Interviewer: The target is a DUF3298 domain-containing protein from Bordetella, possibly just one domain of it. The binder is a 68-residue minibinder.

Target sequence: MEHIETPLGTLAVSTDEEGQLYAQATWQQGEREVFYTIMLDAQHQLTAEPTFVLERLARLDEFTQAATRHLQEALGTPEEVGHNGLLLWGEELTFWGGTSWSILFAEGAFPICQPYGVLANFEGDQLVNFDDLSDAEEA

Starting binder: MSEEEEKEEARRALREYARERRRAKRIVEEFVARGGSPEEGRRLYREYRFEKGKENLIEYLKWLRRNR

In silico complex, binder last:
């Protein structure tokens, strides 16, 4: 498995079938581990600044709260909460380049989260929109 | 490849990611339940997710962004 050394540490490098390079790792805060992916350019360089990535990771609860509030306002508050009282969880982050990034909440209490979770899309600090992933079931 | 075929491949990838995620969690839970250390269980989950599920998730998300 190929790796690159970055200010974020050693990251695992993958190439998809279309030739897109990306780097992946986990970030740990206490007992919490968060998977994240950063797109690479053809020279194996990060397309998102390391400090930008670290700031989003360190502030992940803030962004999760913003996404939760937005869905509550749009869809109402679910009657049941998930594990530990959370409404969204199972976070996986993808940094698309520049300040464009997304959080997949692989699980959540809102109906839109069934069965594949919901994708929250951000630009910098701003929540832009969500993608409903349930359409993958329609095949 | 047609647009419909590309869409169906992406949908399949997301469904596979979800199955792989559930399988990985189950494998690790069984490892710990049989007396494996929780720390080693977390390491196995990380390695499994990097090798099996990540490609499927990224494939779907790339398609989603292109076709939104």
């Amino acid at each position: 498995m190929e790796h690159i050394e970055t200010p974020l540490g050693t990251l695992a490098v993958s190439t998809d079938e279309e030739g897109q390079l990306y780097a992946q790792a986990t970030w740990q805060q206490g007992e919490r581990e968060v998977f994240y992916t950063i797109m690479l350019d053809a020279q194996h360089q990060l397309t998102a600044e390391p400090t930008f990535v670290l700031e989003r990771l360190a502030r992940l609860d803030e962004f999760t709260q913003a996404a939760t509030r937005h869905l509550q306002e749009a869809l109402g508050t679910p009657e049941e909460v998930g594990h530990n009282g959370l409404l969204l969880w199972g976070e996986e982050l993808t940094f698309w380049g520049g300040t464009s990034w997304s959080i997949l909440f692989a699980e959540g209490a809102f109906p839109i989260c069934q069965p594949y979770g919901v994708l929250a899309n951000f630009e910098g600090d701003q929540l832009v929109n969500f993608d409903d992933l349930s359409d993958a079931e329609e095949a | 490849m047609s647009e419909e075929e590309e869409k169906e491949e992406a949908r399949r990838a997301l469904r596979e990611y979800a199955r792989e995620r559930r399988r990985a969690k189950r494998i690790v839970e069984e490892f710990v339940a049989r007396g494996g250390s929780p720390e080693e269980g977390r390491r196995l989950y990380r390695e499994y997710r990097f090798e099996k599920g990540k490609e499927n998730l990224i494939e779907y998300l790339k398609w989603l962004r292109r076709n939104r």

What does the site look like?

Designer: It is a face of strands bearing aromatic residues, bordered by acidic loops and a short helical stretch. The binder lays two helices against it. All structures and outcomes here are computed, with no confirmation from experiment. Each design alters the template, meaning the best design so far.

Interviewer: Take Arg21Thr+Leu57Asn. Binder Arg21 forms a salt bridge with target Glu107, and Leu57 rests on target Leu104. Does this weaken or strengthen the association?

Designer: It is predicted to weaken it greatly, leaving no reliable pose. Losing either the charge pair or the hydrophobic contact could be responsible.

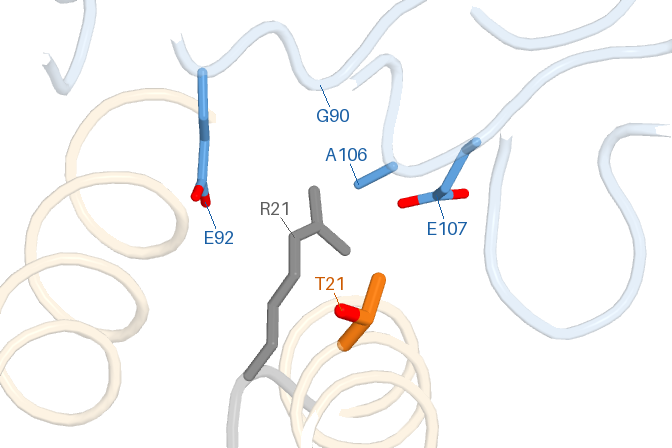
Arg21Thr near target Glu92, Ala106 and Glu107, with the old side chain gray, the new orange and target residues blue. Throughout, dashed lines are the polar contacts of just the one model drawn; the text counts only contacts that most of the models share.

Interviewer: Binder Leu14 lies against target Tyr116 and Ala136. How would you classify Leu14Ala?

Designer: As strongly affinity-reducing in the prediction, with no settled placement. Alanine is probably too small to fill that space.

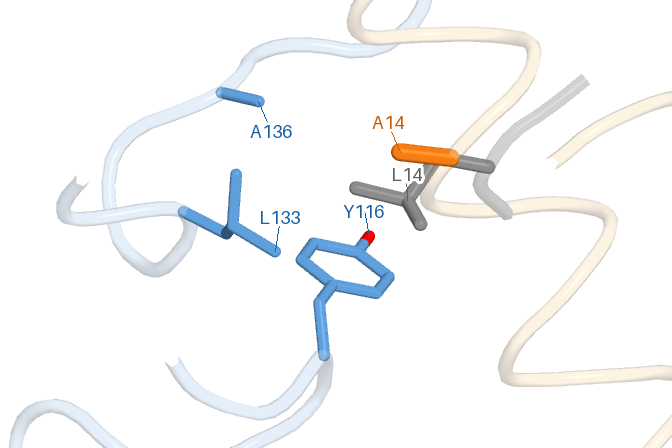
Leu14Ala beside target Tyr116, Leu133 and Ala136.

Interviewer: Binder Arg42 touches target Glu33, and Leu64 touches target Asp131. Should Arg42Gln+Leu64Phe be avoided?

Designer: Yes, predicted binding drops sharply and the pose becomes uncertain. The lost charge or the bulkier ring might explain it.

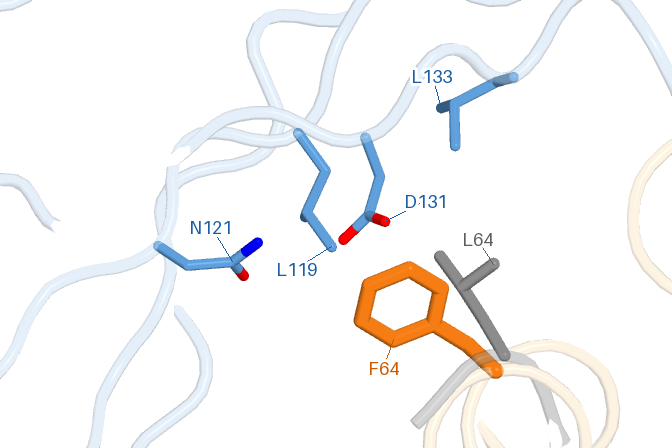
Leu64Phe, laid onto the earlier pose, near target Leu119, Asn121, Asp131 and Leu133.

Interviewer: Arg21Gln alone replaces the binder's partner for target Ala106 and Glu107. Its expected effect on binding?

Designer: Negative, strongly so. Gln21 makes no lasting contact, and binder Tyr17 stops packing against target Glu92. This acidic patch seems to want a long, positive side chain.

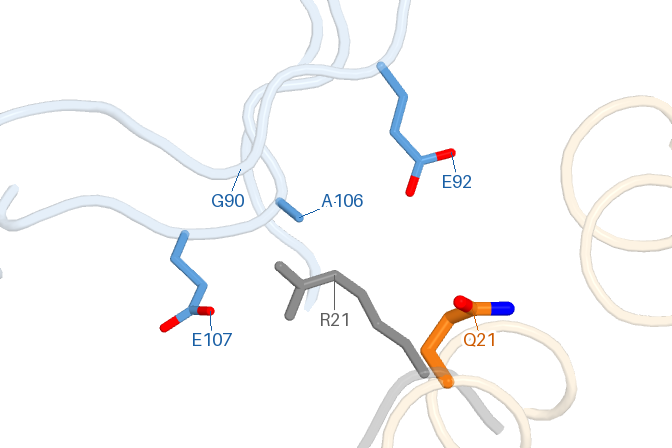
Arg21Gln near target Glu92, Ala106 and Glu107.

Interviewer: Binder Tyr60 leans on target Leu133. Does Tyr60Asn loosen or tighten the association?

Designer: It loosens it greatly in the model, and no dependable pose emerges. The ring may supply hydrophobic cover or support the binder's own fold.

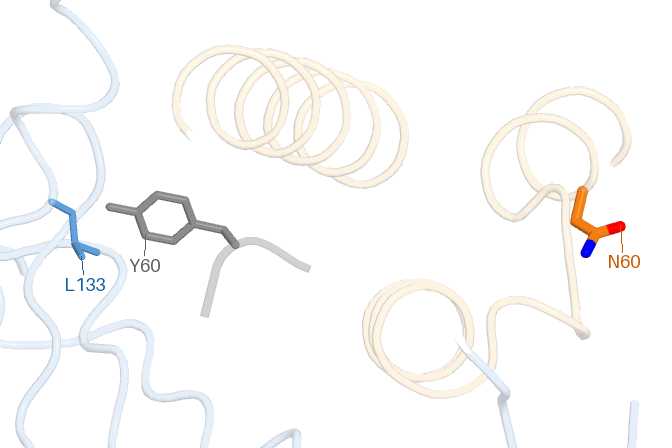
Tyr60Asn, laid onto the earlier pose, beside target Leu133.

Interviewer: Binder Arg49 meets target Phe35 and pairs with Glu92, while Ile58 contacts target Tyr22, Thr37 and Met39. Where does Arg49Asp+Ile58Leu fall?

Designer: About neutral for predicted affinity, so the template stays. Asp49 loses contact, while Leu58 trades target Thr37 for Trp96. Binder Arg15 gains a salt bridge with target Glu138, so gains may offset losses.

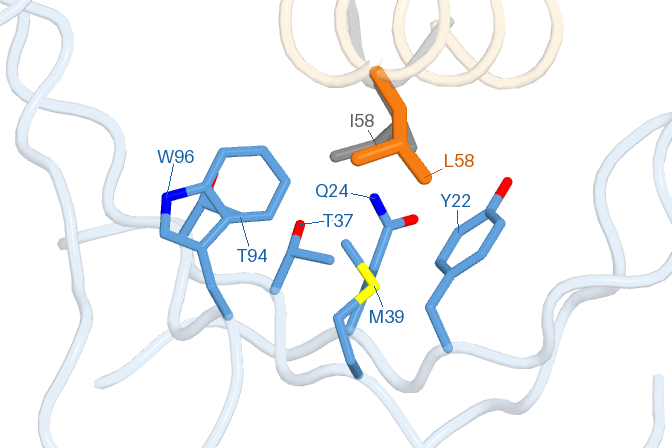
Ile58Leu among target Tyr22, Thr37, Met39 and Trp96.

Interviewer: Binder Glu8 grazes target Ala139, and Arg65 lies on target Trp96. Is Glu8Asp+Arg65Lys one to avoid?

Designer: Yes, modelled binding drops. Asp8 has no stable contact and Lys65 still meets Trp96, so the contacts explain little. Arginine's flat end may suit the ring better, or aspartate may destabilize the helix.

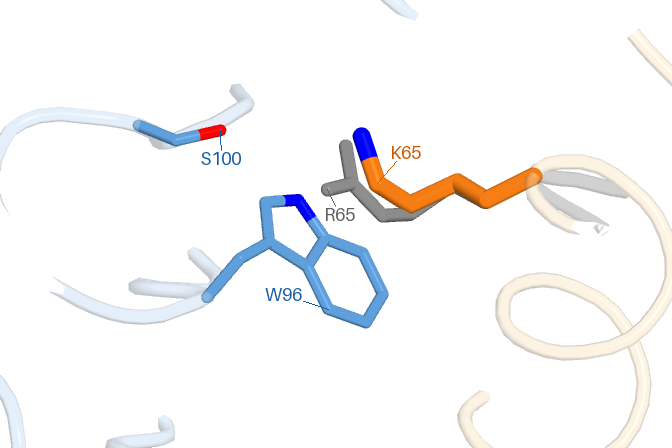
Arg65Lys beside target Trp96 and Ser100.

Interviewer: Tyr60Arg+Arg65Ile changes the binder residues touching target Leu133 and Trp96, respectively. What is the predicted effect?

Designer: Very negative, with no trustworthy pose. Both replacements of Tyr60 remove its ring, though here the short, branched Ile65 could also be responsible.

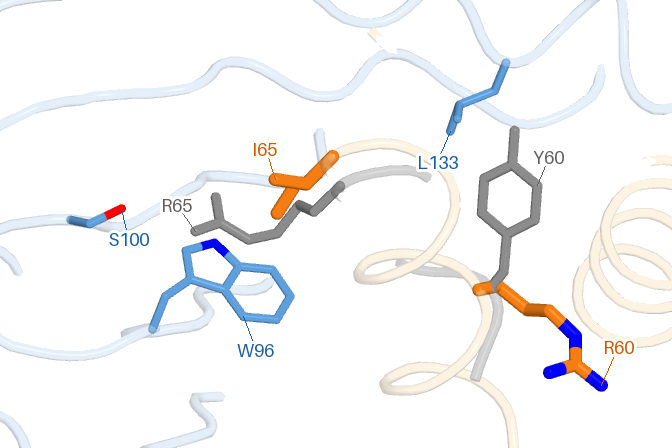
Tyr60Arg+Arg65Ile with target Trp96, Ser100 and Leu133.

Interviewer: Binder Arg46 pairs with target Glu33 and touches Thr26 and Phe35. Binder Phe50 covers target Gln24, Ala25, Thr26 and Phe35. Does Arg46Leu+Phe50Tyr weaken or strengthen binding?

Designer: It weakens predicted binding. Both new residues keep only Phe35. Binder Arg42 takes over the bridge to Glu33, apparently without making up for the lost packing.

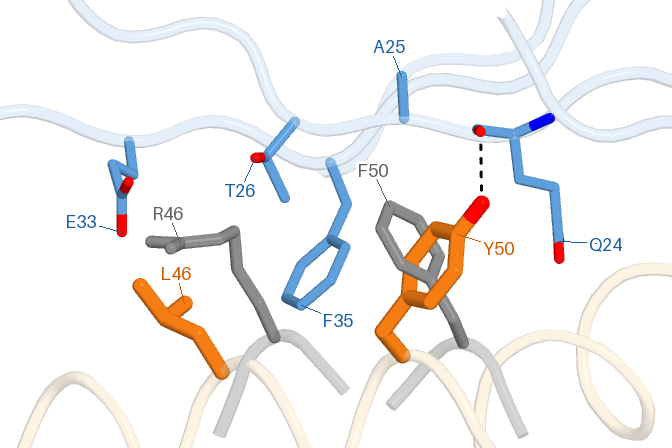
Arg46Leu+Phe50Tyr over target Gln24, Ala25, Thr26, Glu33 and Phe35.

Interviewer: Binder Arg15 rests on target Tyr116 and hydrogen-bonds to the Ala136 backbone, while Leu64 meets target Asp131. How do you class Arg15Gln+Leu64Pro?

Designer: As severely affinity-reducing, by prediction. The pose shifts, Gln15 bonds to the target's Leu133 backbone instead, and Pro64 loses contact. Binder Leu14 also leaves Tyr116. Proline may disrupt the helix, but its effect isn't isolated.

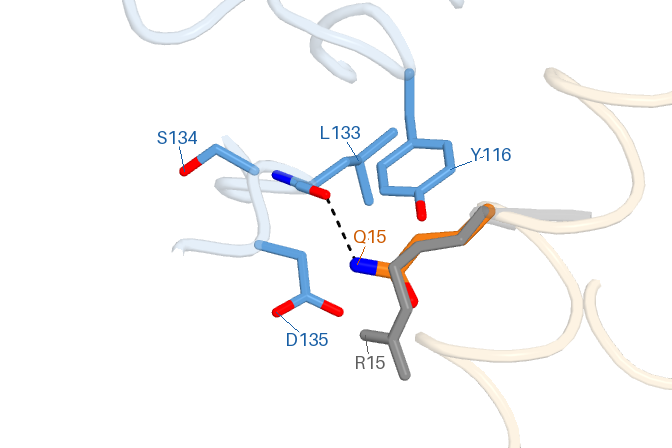
Arg15Gln, with the old binder laid onto the new pose, near target Tyr116, Leu133, Ser134 and Asp135.

Interviewer: Arg49Tyr replaces the binder arginine that touches target Phe35 and bridges to Glu92. Should it be avoided?

Designer: No, it boosts predicted binding and becomes the template. Tyr49 packs against both residues, and binder Lys54 gains a hydrogen bond to target Thr37, although Tyr60 leaves target Leu133. Aromatic packing seems to outweigh the salt bridge here.

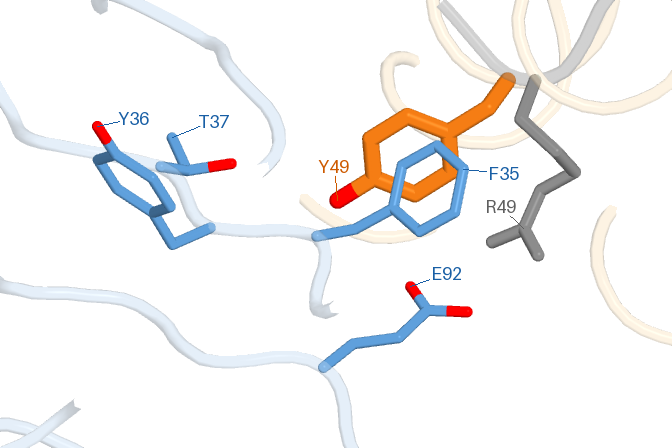
Arg49Tyr near target Phe35, Thr37 and Glu92.

Interviewer: Binder Arg11 bonds to the target's Asp135 backbone and touches Ala136. Phe50 now covers target Gln24, Ala25 and Thr26. What does Arg11Lys+Phe50Tyr do to binding?

Designer: The prediction is neutral, and the template stays. Lys11 preserves the arginine's contacts. Tyr50 bonds to the Gln24 backbone, but binder Lys54 loses its bond to target Thr37, perhaps an even trade.

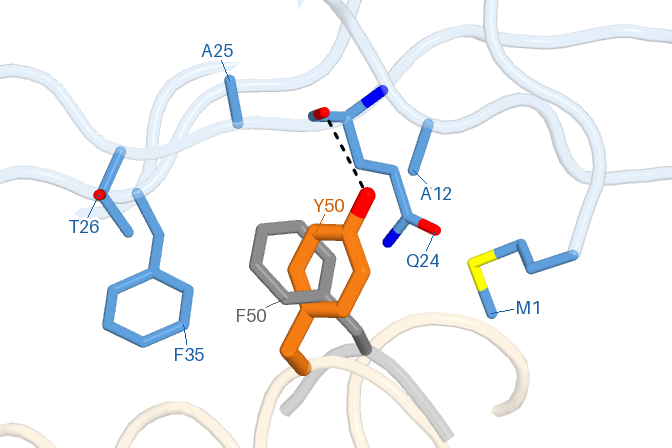
Phe50Tyr near target Gln24, Ala25, Thr26 and Phe35.

Interviewer: Arg11Lys+Lys54Phe repeats the substitution beside target Asp135 and replaces the binder lysine that touches target Gln24 and bonds to Thr37. Weaker or stronger?

Designer: Much stronger in the prediction, and both substitutions enter the template. Phe54 spreads across target Tyr22, Gln24 and Thr37, though binder Lys25 loses its bridge to target Glu107. Lys11 keeps the same contacts, so the ring is the likelier cause, but it isn't tested alone.

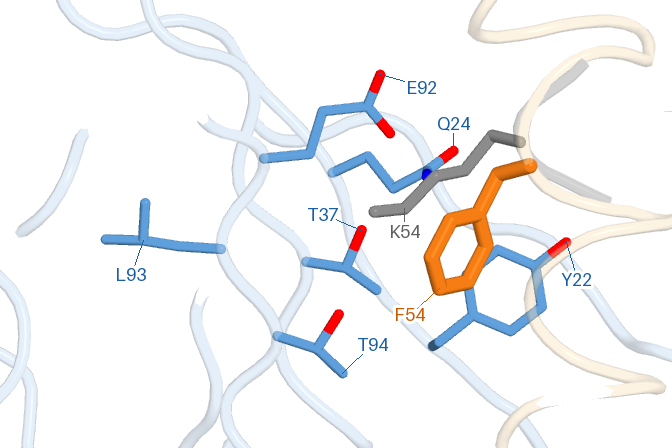
Lys54Phe among target Tyr22, Gln24, Thr37 and Thr94.

Interviewer: Binder Gly53 has no regular target contact, and Ile58 now touches target Tyr22 and Met39. How would you classify Gly53Ile+Ile58Leu?

Designer: As affinity-enhancing in the model, and both are carried forward. Leu58 reaches target Asp16, Tyr22 and Trp96. Ile53 makes no steady contact but may firm up the helix. Since Leu58 earlier appears in a neutral pair, the credit is uncertain.

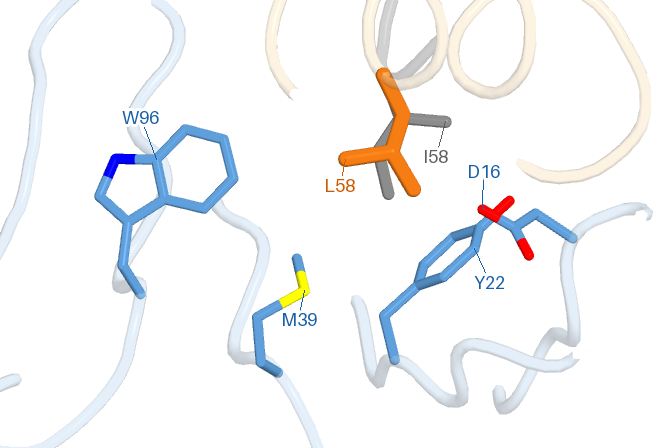
Ile58Leu among target Asp16, Tyr22, Met39 and Trp96.

Interviewer: Binder Glu55 touches target Asp16 and bonds to the Glu17 backbone, close to that residue's negative charge. Leu64 still meets target Asp131. Should Glu55Pro+Leu64Ala be avoided?

Designer: Not necessarily; it's predicted to be neutral, and the template stands. Pro55 only brushes target Tyr22, as Ala64 does Asp131. Relief from charge repulsion may balance the lost contacts.

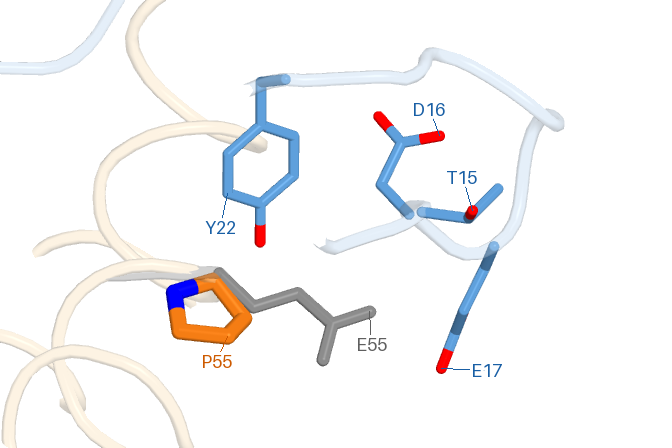
Glu55Pro near target Asp16, Glu17 and Tyr22.

Interviewer: Binder Glu51 touches target Met1. What is the expected effect of Glu51Ile on binding?

Designer: Neutral, so it isn't kept. Ile51 also touches Met1, suggesting that this contact is fairly indifferent to charge.

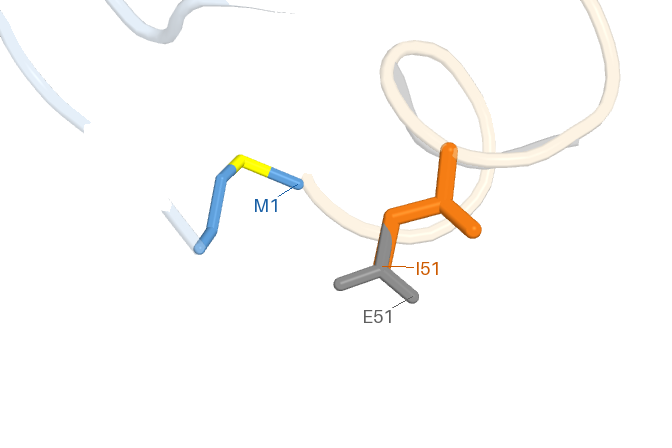
Glu51Ile beside target Met1.

Interviewer: Binder Leu14 still sits against target Tyr116 and Ala136. Does Leu14Glu weaken or strengthen the association?

Designer: It is predicted to weaken it greatly. Glu14 touches the same residues, but probably pays for burying a charge. Together with the alanine result, this suggests the position needs hydrophobic bulk.

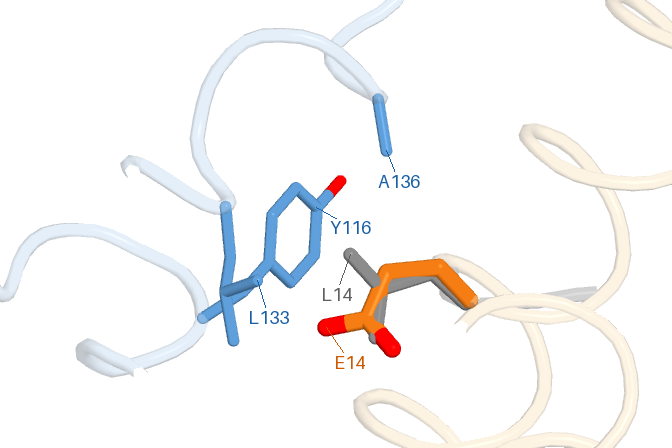
Leu14Glu beside target Tyr116, Leu133 and Ala136.

Interviewer: Which design is best overall?

Designer: The one carrying Arg11Lys+Arg49Tyr+Gly53Ile+Lys54Phe+Ile58Leu, with a confidently modelled interface and far better predicted binding than the start.

Final binder: MSEEEEKEEAKRALREYARERRRAKRIVEEFVARGGSPEEGRRLYREYYFEKIFENLLEYLKWLRRNR

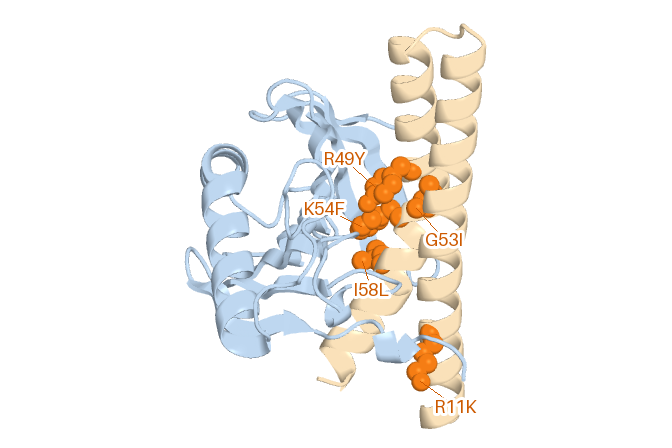
The final complex, with the target pale blue, the binder pale orange and side chains that differ from the start as orange spheres.

Interviewer: So what does this target want from a binder?

Designer: On the first helix, the predictions favor hydrophobic bulk at Leu14, against target Tyr116 and Ala136, and a long positive side chain at Arg21, which ends up pairing with target Glu92 and Glu107.

On the second, they favor rings over the strands: Tyr49 on target Phe35 and, with less direct evidence, Phe54 on target Tyr22, Gln24 and Thr37. Phe50 and Leu58 extend that packing. Paired substitutions tentatively support keeping binder Arg46 by target Glu33 and Arg65 on target Trp96.

Binder positions 11, 51 and 55 look more tolerant. The predictions argue against shrinking or charging Leu14, neutralizing Arg21, and removing the Tyr60 ring, even though its target contact doesn't persist.